Residue by residue: an antibody Fv against a DUF4288 domain

The target is a bacterial DUF4288 domain-containing protein, and its residues are written here without a prefix.

Target sequence: MQQNFYIAVLLYESAADAQDYQPLYEECFILVKAATREEAEKQAIAYAGQPYSYTNEYGEKITWSLKRIVDINKVLDDQLNGVSELYARHFRNYAAYRLFEPHLDGSL

Starting binder, an antibody Fv with heavy chain H: and light chain L:, each numbered sequentially: VH: EVQLVESGGGLVQPGGSLRLSCATSGFTIKENFMSWVRQAPGKGLVWIGEVIPNDNRTNYTPSLKDQFTISRDNAKNTLYLQMNSLRAEDTAVYYCTRALGGKRAGTSIFFDYWGQGTLVTVSS VL: DIQMTQSPSSLSASVGDRVTITCRASQDIDSYLNWYQQKPGKAPKLLIYYASKLESGVPSRFSGSGSGTDFTFTISSLQPEDIATYYCQQYFSQPTTFGQGTKLEIK

Structure prediction before any mutation:
């Protein structure tokens, strides 16, 4: 069966045992080689694994877990050459994007 | 085609030892999570443990940890289960499995390929 | 260890019936739950992963739902080949654990 490249967009969420903890979110883009979108999704969920925990510098237990697979898109190119488009999405609210994106007006 | 074939099962006396083998083909054992799961007659499934891809580390169900040792031979593409101090309650069909697992968590997540199983009977 | 309790332990149903099996976790496991089918004399086969995702090649009459502690596995229209024992599995924490199984028979 033909193998394709997919980009899966994974959203992780942090949690802590502290009542006032503000969740941190991580958007992760992974390249998956699979025959189908469904197999790529399965591999992405497996990659995410079980919740992962550590103790931060304040003694709090921080747990990261998969919140959502946001998207899975097939990469158009079947071979990755010098310039290859991996992922693209459309949106309409540029003001929200600027406030979200740390490389523009956003902040962590 | 992915194949897993267990062997080495049989009758063993209480207190005895036995080593099971799982010959694999159609994939590279070194690069995959590999697990043993057992099922006593008429009972449910019990995960014994795993070996981690590209690593010699293993994880076990805690109550079984001292009794069982999982290892692999990457050159022979073979997984092993060493069983010691066997008791009647260890009578079961033993399955070799390949699992998909997460690089972030470093453990088996779901078991998508299973062998046919090999029966171990612990009886006087 | 996280205990997984299935209900019922066994059931009989007629071809065409809607079948529902439940699985309860001893603690919140989010959606880190899978379902397996084991036909008599065979190894288990993965059907549902991540609580509700259908494994490739599995008929659409099978479905899963739930999160947290309560999970449901459904066969929308029972077929003769669905005679099997069904198991849930949590992978929220080590060690991964299975439910005790639900044996499904055809009337």
């Amino acid at each position: 069966m033909q193998q394709n490249f997919y980009i899966a967009v994974l959203l992780y969420e942090s949690a802590a045992d502290a009542q006032d903890y503000q969740p941190l979110y991580e958007e992760c883009f992974i390249l998956v080689k699979a025959a189908t979108r469904e197999e790529a999704e399965k591999q992405a969920i497996a990659y995410a694994g079980q919740p992962y925990s550590y103790t931060n510098e304040y003694g709090e237990k921080i747990t990261w877990s998969l919140k959502r697979i946001v998207d899975i898109n097939k990469v158009l190119d079947d071979q990755l050459n010098g310039v290859s488009e991996l992922y693209a999405r459309h949106f309409r609210n540029y003001a929200a994007y600027r406030l979200f994106e740390p490389h523009l007006d956003g902040s962590l | 085609e992915v194949q897993l074939v267990e062997s080495g099962g049989g009758l063993v006396q209480p207190g005895g030892s036995l080593r099971l083998s799982c010959a694999t083909s159609g994939f590279t054992i070194k690069e995959n999570f590999m697990s043993w799961v057992r099922q006593a007659p008429g009972k449910g499934l019990v995960w014994i443990g795993e070996v981690i891809p590209n690593d010699n580390r293993t994880n076990y169900t805690p109550s079984l940890k001292d009794q069982f040792t999982i290892s692999r031979d990457n050159a022979k593409n073979t997984l092993y289960l060493q069983m010691n101090s066997l008791r009647a309650e260890d009578t079961a069909v033993y399955y070799c499995t390949r699992a998909l697992g997460g690089k972030r968590a470093g453990t088996s997540i779901f078991f998508d390929y299973w062998g046919q199983g090999t029966l171990v009977t612990v009886s006087s | 260890d996280i205990q997984m309790t299935q209900s019922p332990s066994s059931l009989s149903a007629s071809v065409g019936d809607r079948v529902t099996i439940t699985c309860r976790a001893s603690q919140d496991i989010d959606s880190y739950l899978n379902w397996y089918q084991q036909k008599p004399g065979k190894a288990p086969k993965l059907l549902i992963y991540y609580a509700s995702k259908l494994e490739s090649g599995v008929p659409s009459r099978f479905s899963g739902s739930g999160s947290g502690t309560d999970f449901t596995f459904t066969i929308s229209s029972l077929q003769p080949e669905d005679i099997a024992t069904y198991y849930c599995q949590q992978y929220f924490s080590q060690p991964t654990t299975f439910g005790q199984g639900t044996k499904l028979e055809i009337k």

Every structure and every effect on binding described here is computed, a structure prediction model's reasonable guess at best, and none of it has been measured.

Trial 1. Q: Could you be kind and say whether, after H:glycine 102 to leucine and L:tyrosine 32 to phenylalanine, the binder attaches to the target better than before?

A: No, it is predicted to attach far less well, and the starting design stays the running best. There, H:Gly102 in CDR-H3 makes a backbone-to-backbone hydrogen bond with the target's Ala46. L:Tyr32 in CDR-L1 packs on Pro51 and hydrogen-bonds through its side chain to the backbone of Leu66. The variant gets no trustworthy placement, so it has no new contacts to read. Leucine may be too bulky where glycine sat, but the pair was tried together and the blame can't be divided.

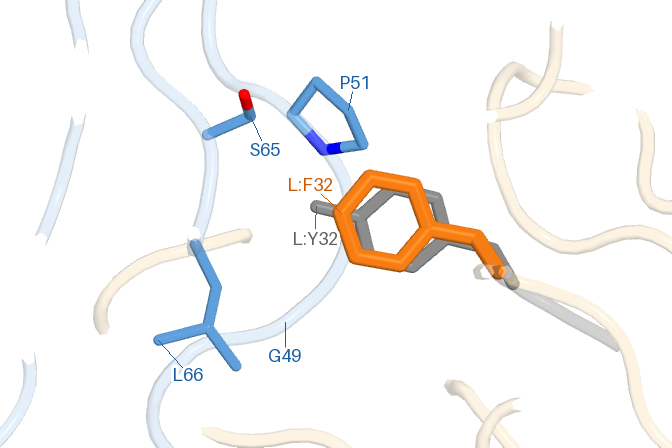
Close-up of L:tyrosine 32 to phenylalanine near the target's Pro51 and Leu66, with the old side chain gray, the new one orange and target residues blue. Dashes in these pictures mark polar contacts in a single prediction; a bond that most other predictions lack is treated as absent in the text.

Trial 2. Q: Thinking about H:glycine 101 to isoleucine with L:tyrosine 49 to glycine for the binder. Worth it?

A: Probably not; binding is predicted to fall a long way, and the running best is unchanged. H:Gly101, in CDR-H3, only grazes the target's Ala46 and Tyr47. L:Tyr49, a framework residue, lies against Lys42 and Ile45. With both replaced, the model can't settle on a pose. Glycine has no side chain to cover Lys42 and Ile45, which may be part of the trouble, though the isoleucine could matter as much.

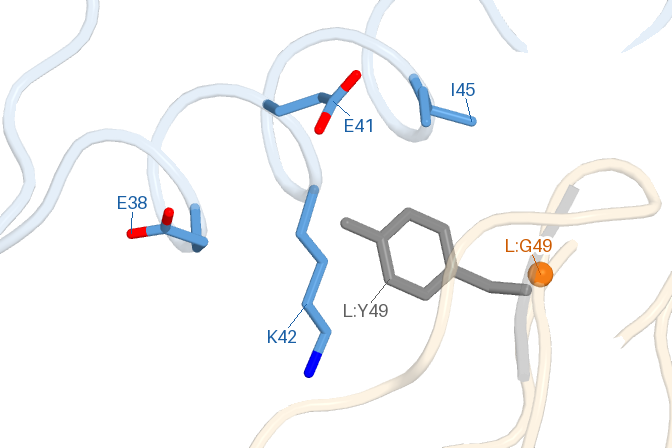
Close-up of L:tyrosine 49 to glycine, with the target's Lys42 and Ile45 among the residues drawn.

Trial 3. Q: Where does the variant with H:phenylalanine 110 to lysine and L:serine 93 to leucine land relative to the running best?

A: Far below it, by prediction, so the running best stands. H:Phe110, in CDR-H3, packs on the target's Lys42, Ile45 and Ala46, while L:Ser93, in CDR-L3, has only a marginal contact with Gln50. The variant's pose is too uncertain to interpret. A plausible reason is that lysine swaps a greasy aromatic ring for a positive charge close to the target's own Lys42. The leucine's share is unknown.

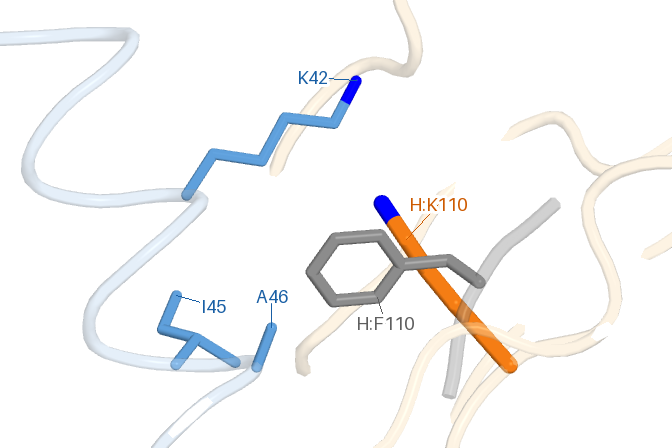
Close-up of H:phenylalanine 110 to lysine beside the target's Lys42, Ile45 and Ala46.

Trial 4. Q: Will L:tyrosine 49 to phenylalanine and L:phenylalanine 92 to tyrosine let the binder engage the target more strongly?

A: No, about as strongly, according to the model, and the replacements are not carried forward. L:Phe49 packs on the target's Lys42 and Ile45 just as the tyrosine did. L:Tyr92, in CDR-L3, stays on Pro51 like the phenylalanine before it. Both replacements keep an aromatic ring and change only a hydroxyl, which probably explains why so little moves.

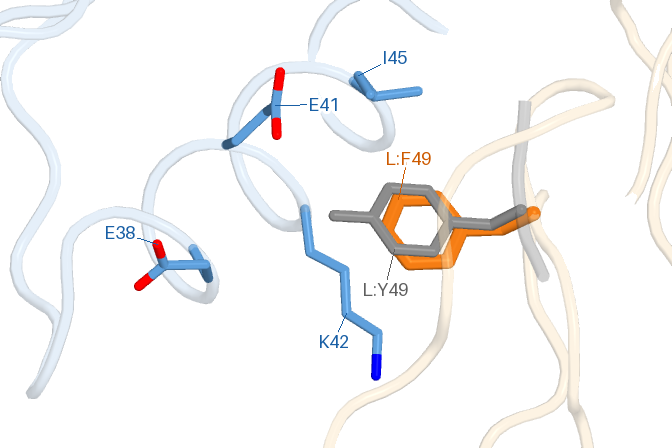
Close-up of L:tyrosine 49 to phenylalanine, with the target's Lys42 and Ile45 among the residues drawn.

Trial 5. Q: Hey, H:glycine 102 to serine plus L:glutamate 55 to glycine: good idea or bad idea for binding?

A: Neither, really. Predicted binding holds steady, and the running best stays put. H:Ser102 gives up the backbone bond with the target's Ala46, but its side chain hydrogen-bonds to the backbone of Tyr47 and packs there. In CDR-L2, L:Glu55 had packed on Lys42 and formed a salt bridge with it; glycine makes no steady contact. Elsewhere H:Ile109 gains Ala46, L:Tyr91 gains packing on Gly49, and H:Lys103 loses its packing on Tyr47. The new contacts may offset the lost salt bridge.

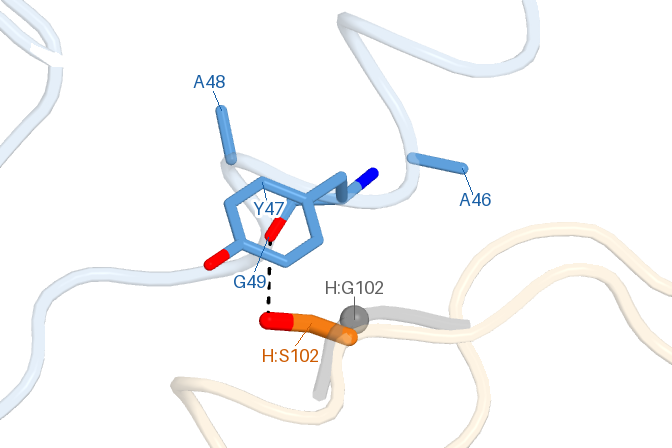
Close-up of H:glycine 102 to serine near the target's Ala46 and Tyr47.

Trial 6. Q: My supervisor asked me to check this, so I would be grateful for your help: is the version with L:phenylalanine 92 to valine and L:serine 93 to arginine a better binder than the running best?

A: No, they're predicted to be on par, and the running best is kept. Both positions are in CDR-L3. L:Val92 still packs on the target's Pro51, as the phenylalanine did, and L:Arg93 touches Gln50 as lightly as the serine did. Valine is smaller but still hydrophobic, which seems to be enough against a proline.

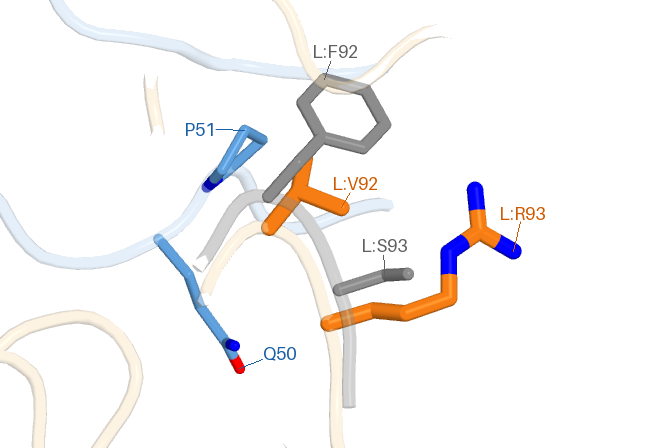
Close-up of L:phenylalanine 92 to valine and L:serine 93 to arginine, with the target's Gln50 and Pro51.

Trial 7. Q: Could you say whether the binder attaches better after H:leucine 100 to tryptophan and L:tyrosine 50 to asparagine?

A: No, about as before, the model suggests, and neither replacement is kept. In CDR-H3, H:Leu100 packs on the target's Lys42 and Ala46; the larger tryptophan keeps both and adds Gln43. In CDR-L2, L:Asn50 still packs on Ile45, as the tyrosine did. L:Lys53 also gains Ile45, but H:Asp112 loses its salt bridge with Lys42. That loss may cancel what the wider packing adds.

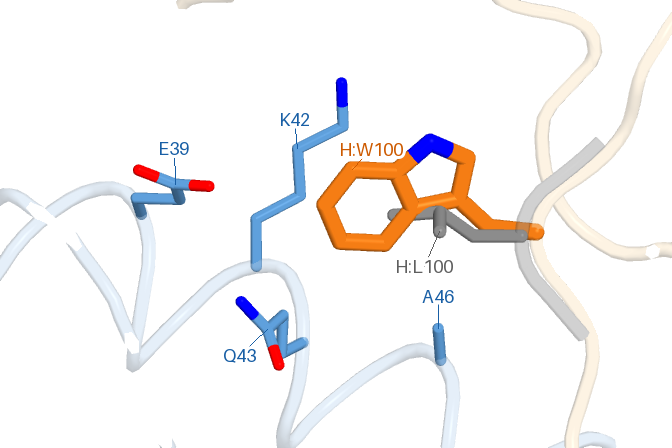
Close-up of H:leucine 100 to tryptophan around the target's Lys42, Gln43 and Ala46.

Trial 8. Q: Thinking about H:glycine 102 to asparagine and L:tyrosine 49 to serine. Worth it?

A: Probably not; a large drop in binding is predicted, and the running best holds. The starting contacts at stake are the backbone bond between H:Gly102 and the target's Ala46, and the packing of L:Tyr49 on Lys42 and Ile45. The variant has no dependable pose. Serine is small and polar, so it is probably a poor cover for Ile45, but asparagine at 102 changed at the same time and may share the blame.

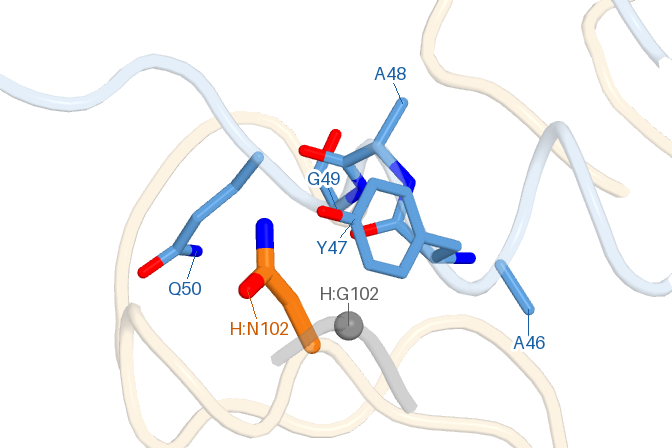
Close-up of H:glycine 102 to asparagine, the variant laid onto the earlier design's pose, near the target's Ala46 and Tyr47.

Trial 9. Q: Where does the variant with H:glycine 101 to glutamate and H:alanine 105 to tyrosine land relative to the running best?

A: Below it, by prediction, so nothing is carried forward. H:Glu101 merely brushes the target's Ala46 and Tyr47, as the glycine did. H:Ala105, also in CDR-H3, had packed on Gln50; the tyrosine leaves it for Ala48 and Tyr52. H:Ile109 gains Ala46. The contacts do not explain the fall, since the variant seems to gain about as much as it loses.

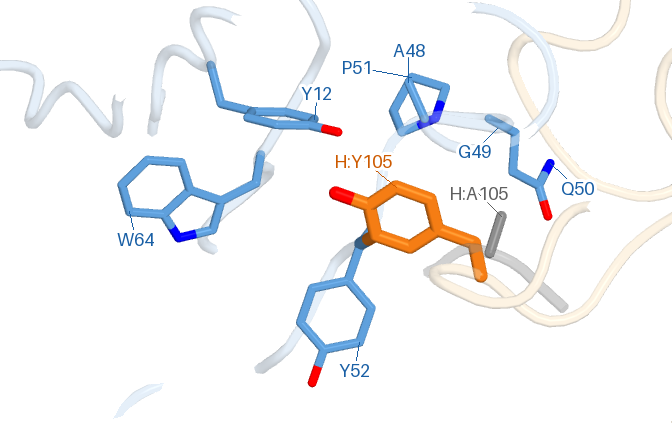
Close-up of H:alanine 105 to tyrosine, with the target's Ala48, Gln50 and Tyr52 among the residues drawn.

Trial 10. Q: Will H:lysine 103 to glycine and L:tyrosine 49 to isoleucine let the binder engage the target more strongly?

A: No, about as strongly, the model predicts, and the running best remains. In CDR-H3, H:Lys103 packs on the target's Tyr47; the glycine instead makes a backbone-to-backbone hydrogen bond with it. L:Ile49 packs on Lys42 and Ile45, as the tyrosine did. H:Gly102 loses its backbone bond with Ala46, and H:Phe110 loses Ile45. Isoleucine has no ring, but it is probably bulky and hydrophobic enough to do the job at 49.

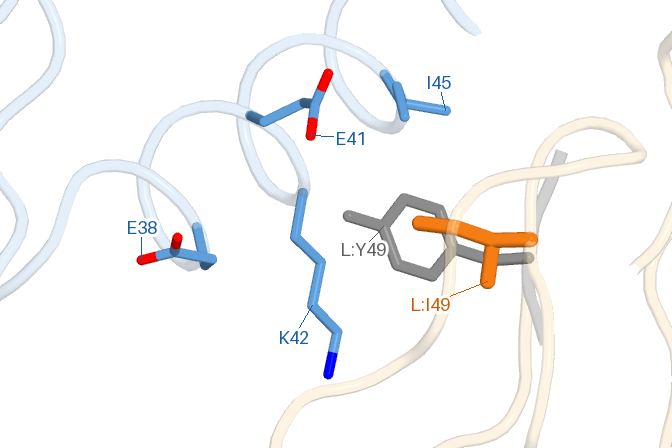
Close-up of L:tyrosine 49 to isoleucine, with the target's Lys42 and Ile45 among the residues drawn.

Trial 11. Q: Hey, H:glycine 102 to leucine with H:alanine 105 to glutamine: good idea or bad idea for binding?

A: Bad idea; predicted binding drops, and the running best is unchanged. H:Leu102 loses the backbone bond with the target's Ala46 and only skims Ala46 and Tyr47. H:Gln105 moves its packing from Gln50 to Tyr52. H:Thr107 gains a hydrogen bond to Gln50 and L:Tyr32 gains packing on Ser65, while L:Tyr91 loses its backbone hydrogen bond to Gln50. The lost backbone bonds may outweigh the gains, though the two replacements can't be separated.

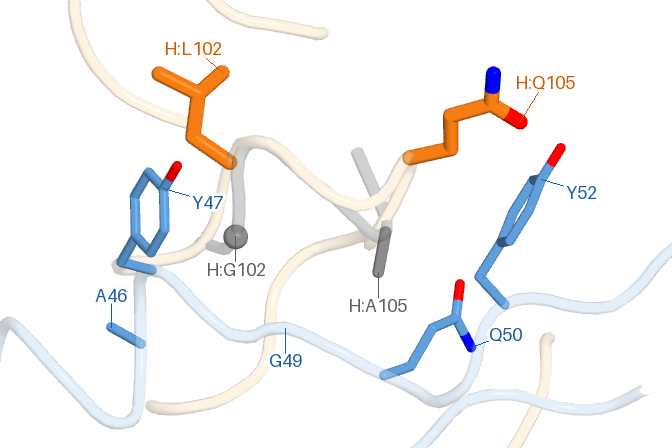
Close-up of H:glycine 102 to leucine and H:alanine 105 to glutamine, with the target's Ala46, Tyr47, Gln50 and Tyr52 among the residues drawn.

Trial 12. Q: My supervisor would like this checked too: is the version with L:glutamate 55 to serine and L:phenylalanine 92 to tyrosine a better binder than the running best?

A: No, they're on par in the prediction, and the running best stays. L:Ser55 hardly meets the target's Lys42, so the glutamate's salt bridge is gone. L:Tyr92 keeps its place on Pro51. H:Asp112 also loses its salt bridge with Lys42, while H:Ile109 gains Ala46 and L:Lys53 gains Ile45. The added packing may make up for the lost charge pairs.

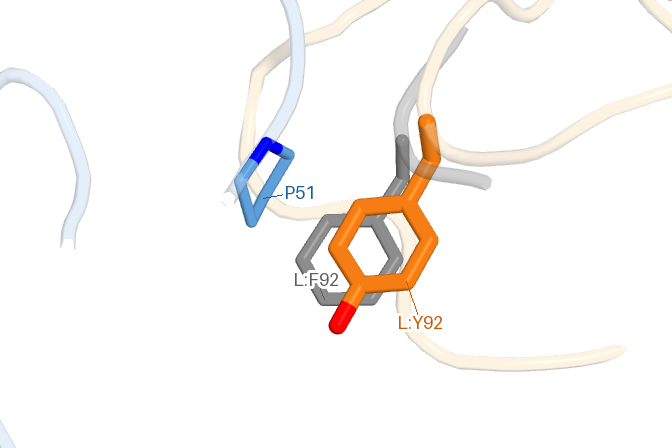
Close-up of L:phenylalanine 92 to tyrosine against the target's Pro51.

Trial 13. Q: Could you tell me whether H:glycine 101 to leucine and H:arginine 104 to glutamate make the binder attach better than before?

A: No, it is predicted to attach less well, and the running best stands. H:Arg104, in CDR-H3, packs on the target's Tyr12 and forms a salt bridge with Glu26. The glutamate packs on Tyr52 instead. H:Leu101 still has only slight contact with Ala46 and Tyr47. L:Lys53 gains Ile45, but three contacts go: H:Gly102 with Ala46, H:Ala105 with Gln50, and H:Asp112 with Lys42. A negative charge facing Glu26 is a likely problem, though the leucine may contribute.

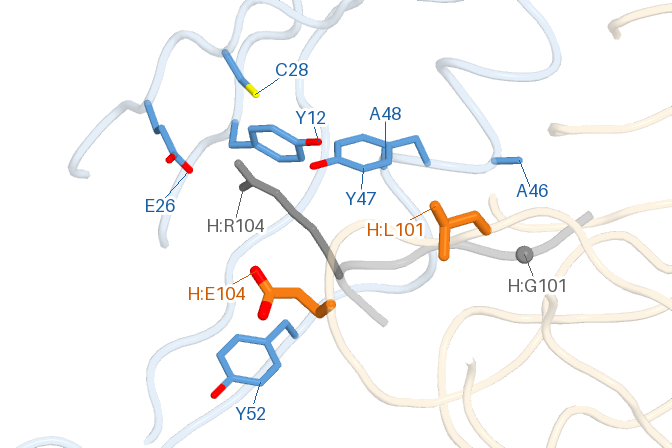
Close-up of H:arginine 104 to glutamate and H:glycine 101 to leucine, with the target's Tyr12, Glu26 and Tyr52 among the residues drawn.

Trial 14. Q: Thinking about H:glycine 101 to methionine and H:aspartate 112 to asparagine. Worth it?

A: Probably not; binding is predicted to fall sharply, and the running best is kept. H:Gly101 touches the target's Ala46 and Tyr47 only slightly, and H:Asp112, also in CDR-H3, forms a salt bridge with Lys42. No reliable pose emerges for the variant. Asparagine is uncharged and can't form that salt bridge, yet trials 7 and 12 lost it without a predicted fall. Methionine's bulk at 101 may therefore matter too.

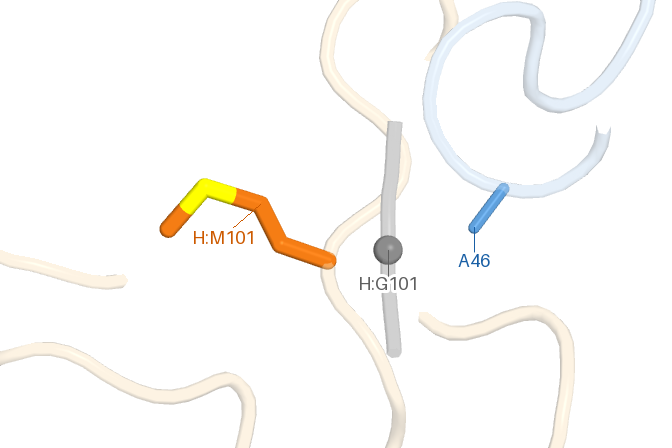
Close-up of H:glycine 101 to methionine near the target's Ala46.

Trial 15. Q: Where does the variant with H:aspartate 112 to glutamate and L:tyrosine 91 to tryptophan land relative to the running best?

A: Above it, by prediction, so both replacements are carried forward. H:Glu112 keeps the salt bridge with the target's Lys42 and also packs on it. In CDR-L3, L:Tyr91 offered a backbone hydrogen bond to Gln50; the tryptophan keeps that and packs on Ile45, Gly49 and Gln50. L:Lys53 gains Ile45, while L:Tyr32 loses its bond to the Leu66 backbone and L:Tyr49 loses Ile45. Tryptophan's larger aromatic surface probably helps, but glutamate's share is not isolated.

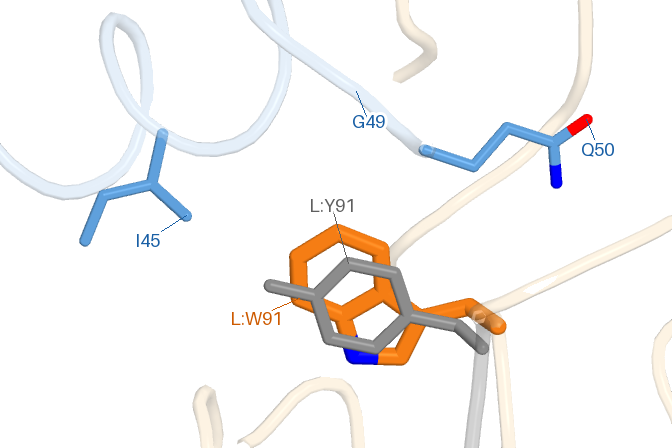
Close-up of L:tyrosine 91 to tryptophan near the target's Ile45, Gly49 and Gln50.

Trial 16. Q: Will H:alanine 105 to threonine and H:isoleucine 109 to valine, added to the new running best, let the binder engage the target more strongly?

A: Yes, more strongly, the model predicts, and this version becomes the running best. H:Thr105 keeps the alanine's packing on the target's Gln50 and adds Tyr52. H:Ile109, in CDR-H3, had packed on Gly49; the valine packs on Ala46 instead. Threonine is only a little larger than alanine, which may let it reach further without giving up Gln50. The valine may also contribute.

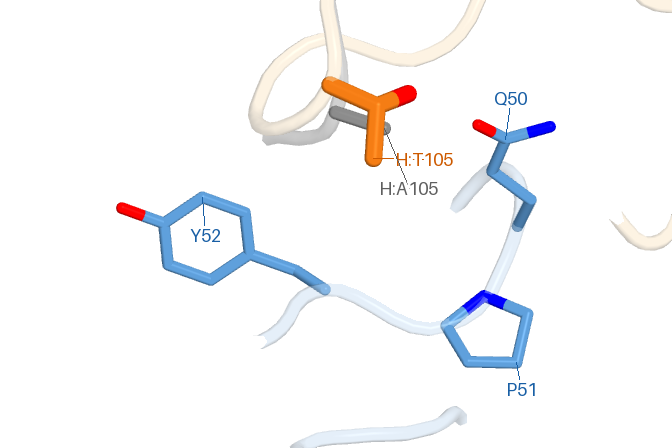
Close-up of H:alanine 105 to threonine, with the target's Gln50 and Tyr52 among the residues drawn.

Trial 17. Q: Hey, H:glycine 106 to proline and H:threonine 107 to serine, on top of that: good idea or bad idea for binding?

A: Good idea; predicted affinity rises, and both replacements join the running best. H:Gly106, in CDR-H3, has no steady contact with the target, and neither does the proline. H:Thr107 packed on the target's Gln50, whereas the serine hydrogen-bonds to it. H:Thr105 loses Tyr52. Proline is more rigid than glycine and may steady the loop, but the contacts can't show that, nor separate its effect from the serine's.

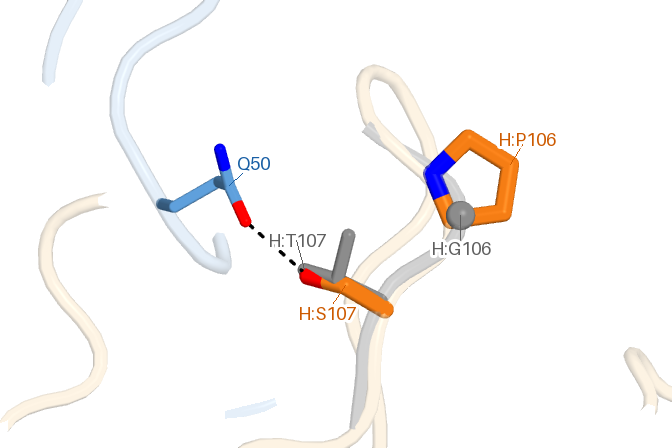
Close-up of H:threonine 107 to serine and H:glycine 106 to proline near the target's Gln50.

The overall best is the version from trial 17, predicted to bind far better than the start. It carries H:Thr105, H:Pro106, H:Ser107, H:Val109, H:Glu112 and L:Trp91.

Final binder sequence: VH: EVQLVESGGGLVQPGGSLRLSCATSGFTIKENFMSWVRQAPGKGLVWIGEVIPNDNRTNYTPSLKDQFTISRDNAKNTLYLQMNSLRAEDTAVYYCTRALGGKRTPSSVFFEYWGQGTLVTVSS VL: DIQMTQSPSSLSASVGDRVTITCRASQDIDSYLNWYQQKPGKAPKLLIYYASKLESGVPSRFSGSGSGTDFTFTISSLQPEDIATYYCQQWFSQPTTFGQGTKLEIK

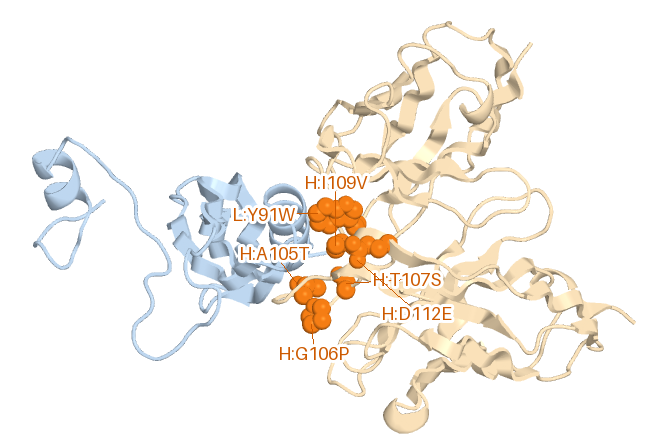
The whole final complex, target pale blue and binder pale orange, with the side chains that differ from the start shown as orange spheres.

What does this target want from a binder? The predictions favor a CDR-H3 that lies along Lys42 to Gln50, with the light chain covering Lys42, Ile45 and Pro51. H:100 and H:110 call for hydrophobic bulk: leucine and tryptophan both serve at 100, and phenylalanine is the safe choice at 110, where lysine came with a collapse. H:104 should stay positive to pair with Glu26. H:112 should be acidic to meet Lys42, with glutamate in the best design.

H:101 is best left as glycine, since all four replacements tried there came with a fall, though always alongside another change. H:102 tolerates serine, but leucine and asparagine are risky. At H:105, small threonine is favored over tyrosine or glutamine. Serine at H:107 can hydrogen-bond to Gln50.

On the light chain, L:49 wants a bulky hydrophobic or aromatic residue, not glycine or serine. L:91 favors tryptophan, and L:92 accepts phenylalanine, tyrosine or valine against Pro51. The acid at L:55 looks dispensable. Most replacements were tried in pairs, so these are leanings to test one at a time.